A minibinder against the tRNA threonylcarbamoyladenosine biosynthesis protein TsaE

The binder covers a largely helical surface of TsaE from Pseudomonadota, where exposed phenylalanine, leucine and isoleucine side chains lie next to several glutamates. It is an 84-residue minibinder, and it meets this surface mainly with two helices. All structures and binding effects described here are predicted by computer, and none comes from an experiment.

Target sequence: MKNQSLLFTCSLDTLQETQKWALVIAALLQKFDVLALKGNLGAGKTTFTRFLIQSLTSPQQEVPSPTFTLVQAYETQKGLLFHFDCYRLESPFEVLELGIEDAFTTGISLIEWPEKIDIFLPPNTLLLDFENTASRRLKIYGNLLWKERLTPLLTVKS

Starting binder sequence: MEEELSLDEMTEEEILEEMIEEELKEEFRKLIVALHKEFKKFIKYVPDKKEKKRLRKEVIEIMDAMLEVYQEFIEELREFFRRR

A model of the two together, with the target as the first chain:
Amino acid sequence: MKNQSLLFTCSLDTLQETQKWALVIAALLQKFDVLALKGNLGAGKTTFTRFLIQSLTSPQQEVPSPTFTLVQAYETQKGLLFHFDCYRLESPFEVLELGIEDAFTTGISLIEWPEKIDIFLPPNTLLLDFENTASRRLKIYGNLLWKERLTPLLTVKS
Amino acid sequence: MEEELSLDEMTEEEILEEMIEEELKEEFRKLIVALHKEFKKFIKYVPDKKEKKRLRKEVIEIMDAMLEVYQEFIEELREFFRRR
């Protein structure tokens, strides 16, 4: 993730914190945004993703893991959203058959295991790094445009 | 809340290196996309499903080899900048 800097670090130790930040990020999303979700199992990534997608669709929206289907699409309040899971990819080039280039020009993309397809990630990708070491933390990396989009939310006490 | 890491703290040489790497990444991506588009046109005319599967695997192997060469070149570029 070149040309990106650490913009923000927050805690995901509680379900409420995970939901809060999922809703904050969901509210910022615009068509054509690409979110890269990095992190191991148990770091809160699945719960965060479910909250985010449900906030843009409905609380009853089923959010199955796309680990085996590789991609799931949703009709959201902000247009089409494509949820990719790259874990099972043996080559980054398999993602071309999944239509990732079309997804980037059609709607919002959420990409799990983004390091599997680094050469395809646009420079304006927002990187969400889910850490589960001593605590569950979310580190958010992005370019200057993302910094500007996030700054109003970070200057308001939450 | 957290210290800012920004592009405006980078040296001119670091900015130049990142610009070069980003351009090379984009050109590599364009090459791969173009190859994939031509492959998709070709494979429509292959009637046998087993042969289609084999050809898809082969083109991916070619792209993987191209990626390896690209990555070796990028590492040489990074080493060049580290030596300066």

On the target, Phe93, Leu96, Ile119 and Phe120 form the nonpolar patch, with Glu94, Glu97 and Glu101 alongside. Each step edits the reference, the best design so far, and is compared with it. The starting design is the first reference.

The first step is p.Met1Ile, at the binder's amino terminus, where the methionine has no stable contact with the target. In silico, the variant is level with the reference. The isoleucine finds no partner either, and although the pose shifts, nothing suggests that this position matters to the interface. Met1 stays.

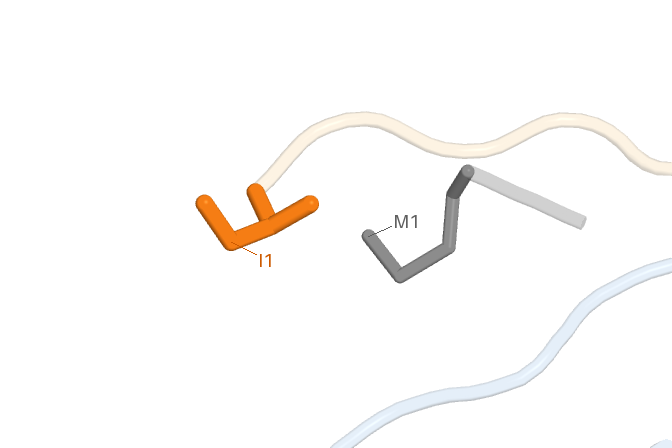
The p.Met1Ile site, with the old binder laid onto the new pose, the old side chain gray and the new one orange; target residues, blue in these close-ups, are too distant to appear. Throughout, dashed lines are the polar contacts of just the one model drawn; the description keeps to bonds found in a majority of the models.

Next comes p.Leu7Glu, in the same terminal loop, replacing a leucine that also has no lasting hold on the target. The predicted result is essentially unchanged. The glutamate is just as unengaged, which probably explains why a switch from hydrophobic to charged goes unnoticed. The edit is not kept.

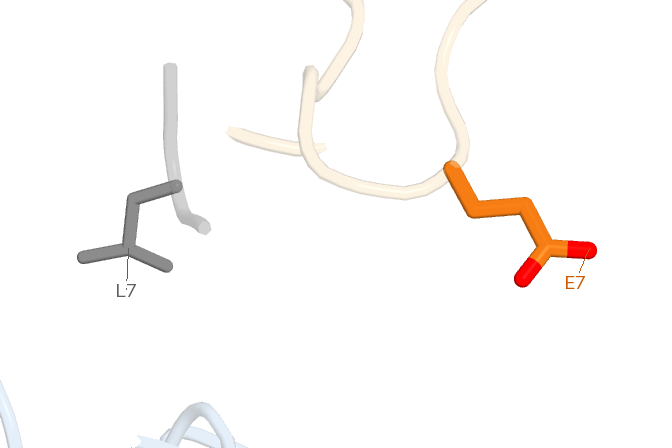
The p.Leu7Glu site, with the old binder laid onto the new pose and no target residue near enough to draw.

With p.Arg29Glu we reach helix 1, where the binder's arginine forms a salt bridge with target Glu101 and rests against Phe120. This variant underperforms in silico by a wide margin. The glutamate still touches Phe120, but the bridge is gone, and binder Glu21 and Arg78 lose their respective attraction and repulsion with target Lys2. The likely problem is a carboxylate placed between a nonpolar ring and another acid. Arg29 remains for the next step.

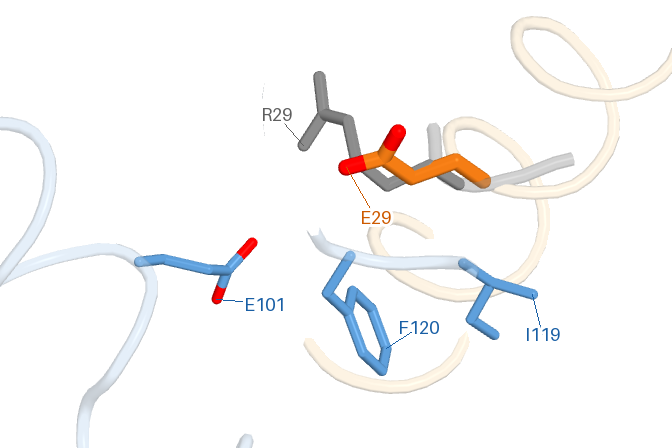
The p.Arg29Glu edit with target Glu101, Ile119 and Phe120.

One helical turn along, p.Val33Phe replaces a valine whose only partner is target Glu101. The new design outperforms the reference in silico and takes its place. The ring reaches Leu96 and Phe120 as well as Glu101, and binder Ile32 now meets Leu96 too. The Arg29 bridge to Glu101 disappears, as do the interactions of Glu21 and Arg78 with target Lys2. Fuller coverage of the hydrophobic patch seems to be worth more than those lost charge pairs.

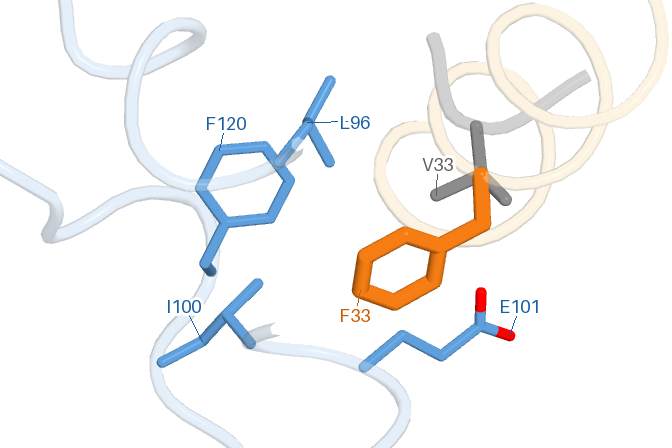
The p.Val33Phe edit with target Leu96, Ile100, Glu101 and Phe120.

On helix 2, p.Asp64Met removes an aspartate that hydrogen-bonds to target Ser91 and lies against Phe93. In silico it underperforms, so Asp64 is retained. Methionine keeps the Phe93 contact but loses the hydrogen bond. Elsewhere, binder Phe28 leaves Phe93 and Ile32 leaves Leu96, and a new salt bridge from binder Lys37 to Glu101 does not compensate. The bond to Ser91 may help hold the helices in register over the patch.

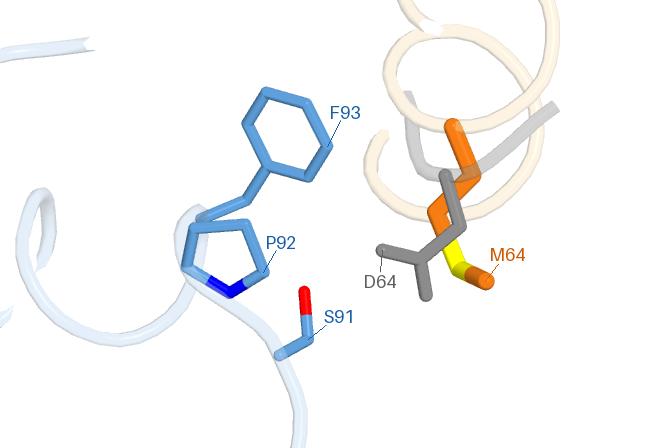
The p.Asp64Met edit with target Ser91, Pro92 and Phe93.

The edit p.Arg56Lys, also on helix 2, changes an arginine that is salt-bridged to target Glu97 in the reference. The computed comparison is about even. Lysine preserves the bridge and leans on Glu97, while binder His36 loses its hydrogen bond to that glutamate. Either positive side chain appears to serve, and the reference keeps its arginine.

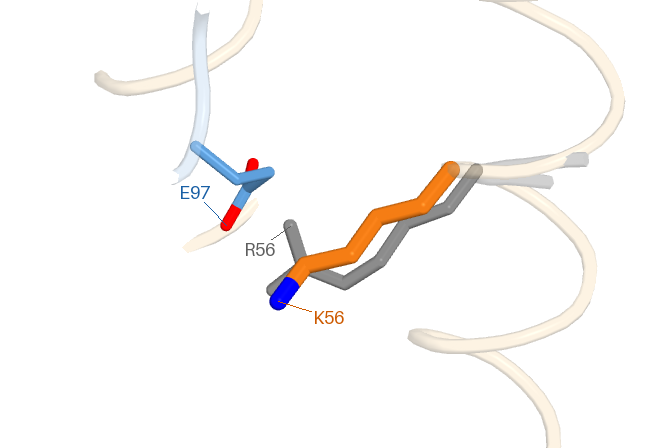
The p.Arg56Lys edit with target Glu97.

Position 29 returns with p.Arg29Val. Since Phe33 arrived, the arginine has touched only target Phe120. The valine variant outperforms in silico and becomes the reference. Valine contacts both Ile119 and Phe120, and with the salt bridge already absent, there is presumably little to lose by dropping the charge. Together with the glutamate result, this suggests a site that favors a compact hydrophobe, accepts arginine and resists an acid.

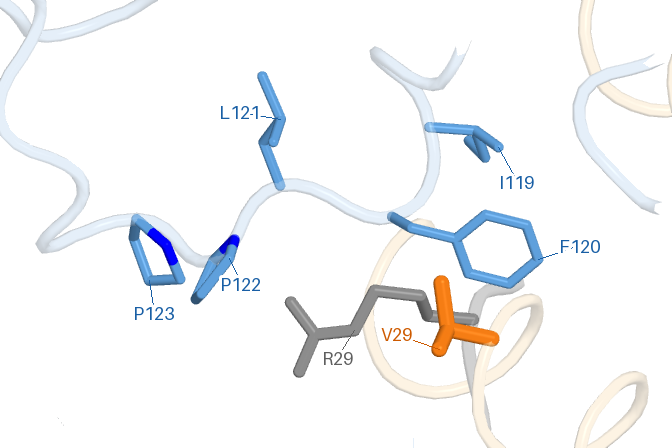
The p.Arg29Val edit with target Ile119, Phe120, Leu121, Pro122 and Pro123.

In p.Phe33Asn, a small amide replaces the binder ring that spans target Leu96, Glu101 and Phe120. The design underperforms in silico and is set aside. Asparagine reaches only Glu101, much as valine did, and Ile32 again lacks its contact with Leu96. The pattern points to nonpolar bulk at position 33 as the way to close this side of the patch.

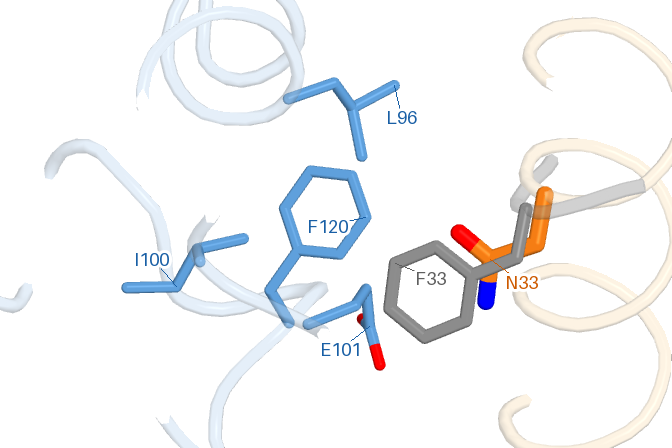
The p.Phe33Asn edit with target Leu96, Ile100, Glu101 and Phe120.

The following step, p.Met63Phe, concerns a helix 2 methionine lying against target Phe93 and Leu96. Neither design has a clear edge in silico. Phenylalanine touches the same residues, so the ring apparently fits without covering anything new. Met63 is kept.

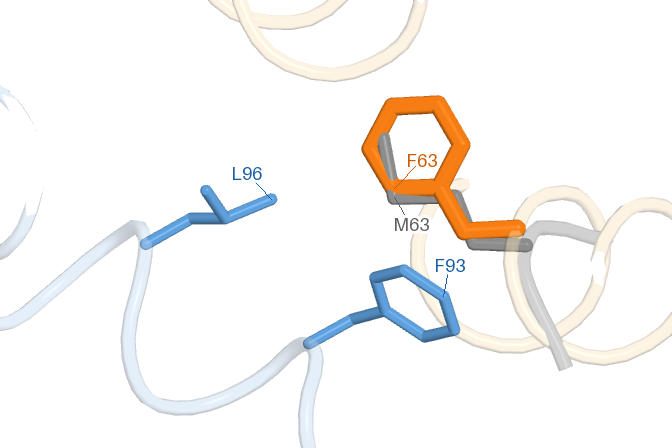
The p.Met63Phe edit with target Phe93 and Leu96.

Back on helix 1, p.Ile32Lys replaces an isoleucine nestled among target Phe93, Leu96 and Phe120. The variant underperforms severely in silico and is discarded. The prediction no longer settles on a reliable arrangement of the complex, so there are no new contacts to describe. A reasonable inference is that burying a charge in the middle of the hydrophobic patch costs too much.

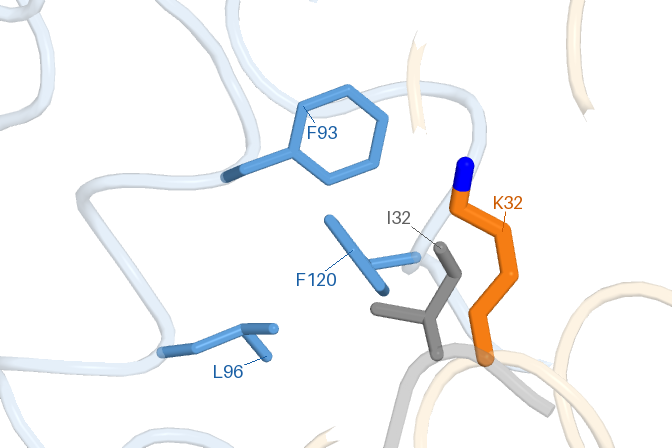
The p.Ile32Lys edit with target Phe93, Leu96 and Phe120.

The next step combines p.Phe33Arg and p.Ile60Tyr. Binder Phe33 contacts target Leu96, Glu101 and Phe120, while Ile60, on helix 2, touches Phe93 and Glu94. Together the edits heavily underperform the reference in silico, and neither is kept. Arg33 forms a salt bridge with Glu101, and Tyr60 adds a hydrogen bond to Glu97 while retaining the isoleucine's partners. However, the pose shifts, position 33 gives up Leu96 and Phe120, and binder Phe28, Val29 and Ile32 lose Phe93, Ile119 and Leu96, respectively. The new polar links seem a poor exchange for that packing. Losing Phe33 is a plausible contributor, given the asparagine result, but the edits cannot be separated here.

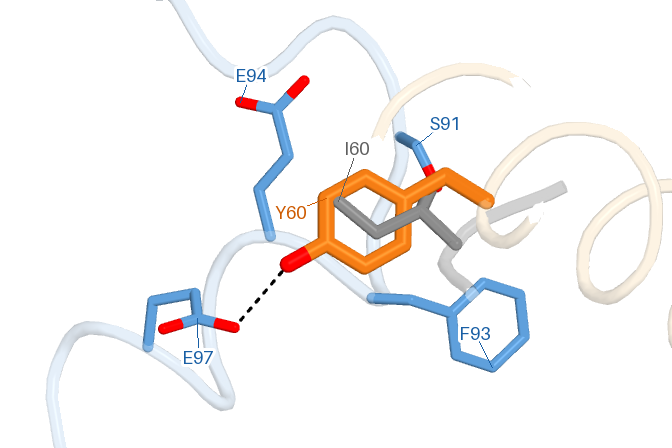
The p.Ile60Tyr edit with target Ser91, Phe93, Glu94 and Glu97.

Another pair is p.Leu7Pro with p.Met63Phe. The loop leucine is free of stable target contacts, and the methionine sits against target Phe93 and Leu96. The computed outcome roughly matches the reference, which stays as it is. Pro7 remains unengaged and Phe63 has the methionine's partners, in line with the earlier neutral results at both positions.

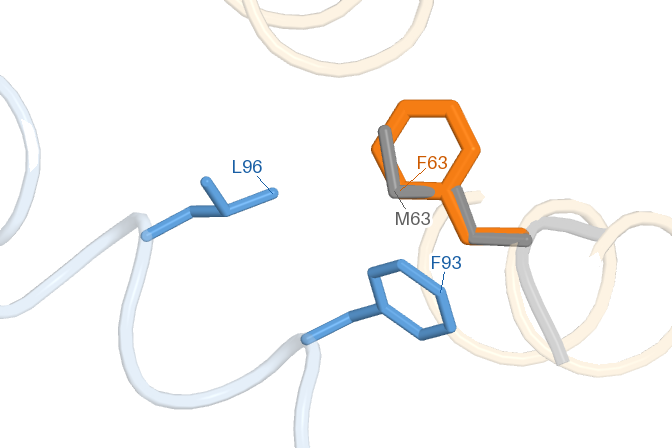
The p.Met63Phe edit from the paired step, with target Phe93 and Leu96.

Then p.Glu4Gly is joined with p.Lys25Arg. Binder Glu4 paired with target Lys147 in the starting design but has no persistent contact in the current reference. Lys25, on helix 1, touches target Ile119 and hydrogen-bonds to the backbone of Leu121. This combination outperforms in silico, and both edits enter the reference. Gly4 makes no stable contact, while Arg25 hydrogen-bonds to the backbone of Ile119. A guanidinium group is well suited to an exposed backbone carbonyl, but the contacts do not clearly explain the gain, and neither edit is tested alone.

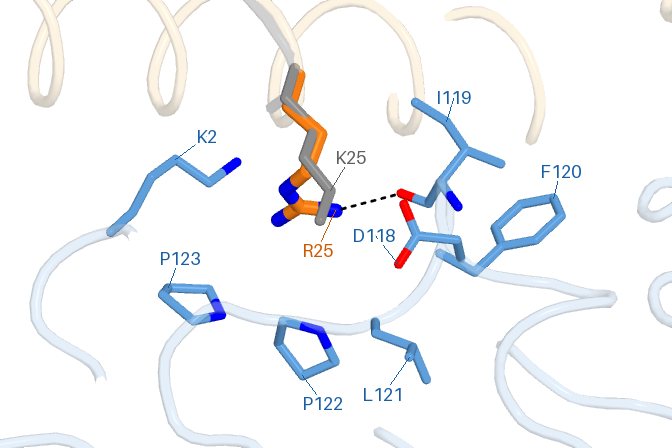
The p.Lys25Arg edit with target Lys2 and the stretch from Asp118 to Pro123.

With p.Arg25Tyr, an aromatic ring replaces the binder arginine bonded to the backbone of target Ile119. In silico, the variant underperforms sharply, so Arg25 stays. Locally the tyrosine looks well placed, touching Ile119 and hydrogen-bonding to the backbone of both Ile119 and Leu121. Yet binder Glu22 loses target Pro123, and Phe28 loses Phe93 and Ile119. The rigid ring may hold helix 1 away from its seat in a way that flexible lysine and arginine do not, and the loss of positive charge could also matter.

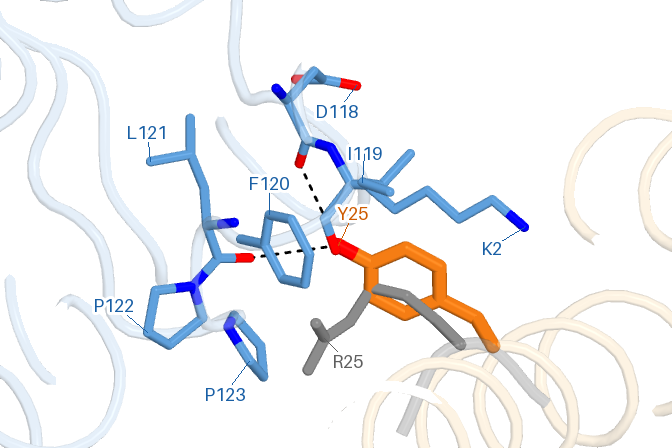
The p.Arg25Tyr edit with target Lys2 and the stretch from Asp118 to Pro123.

The edit p.Glu18Gln neutralizes a helix 1 glutamate that brushes target Lys2. It makes no appreciable difference in silico. Glutamine touches Asn3 instead, suggesting a peripheral contact that is easily exchanged, and Glu18 is retained.

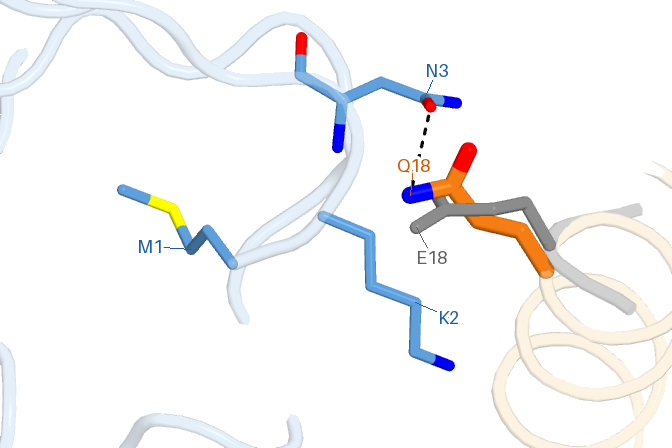
The p.Glu18Gln edit with target Met1, Lys2 and Asn3.

The best design of the run therefore carries p.Glu4Gly, p.Lys25Arg, p.Arg29Val and p.Val33Phe. It far outperforms the starting design in silico, and its interface is predicted with confidence.

Final binder sequence: MEEGLSLDEMTEEEILEEMIEEELREEFVKLIFALHKEFKKFIKYVPDKKEKKRLRKEVIEIMDAMLEVYQEFIEELREFFRRR

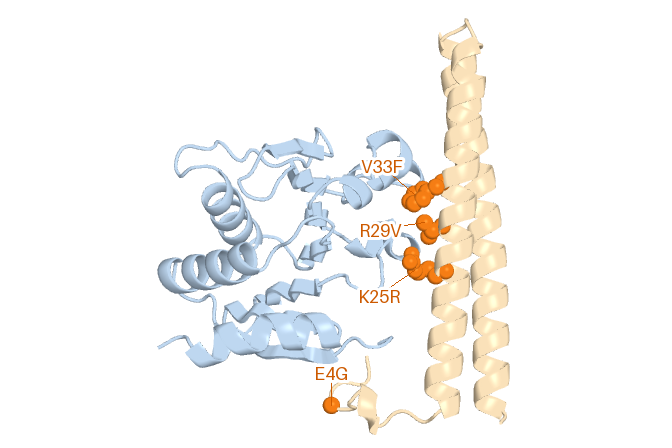
The whole final complex, with the target pale blue, the binder pale orange and side chains that differ from the start as orange spheres.

For this target, the predictions favor continuous hydrophobic coverage of Phe93, Leu96, Ile119 and Phe120. Binder helix 1 supplies it through Phe28, a compact hydrophobe at 29, isoleucine at 32 and a large nonpolar ring at 33. Helix 2 completes it with Ile60, methionine or phenylalanine at 63, Leu67 and Tyr70, the last two untested by any edit. At the rim, the favored designs have a flexible basic residue at 25 bonded to the target backbone, Asp64 bonded to Ser91, and His36 and a basic residue at 56 near Glu97. The edits tried in the binder's terminal loop alone, and at position 18, matter little.

The predictions argue against an acid at 29, a buried lysine at 32, a small or polar residue at 33, tyrosine at 25 and methionine at 64. Above all, they disfavor added salt bridges or hydrogen bonds that come at the expense of packing over the hydrophobic patch.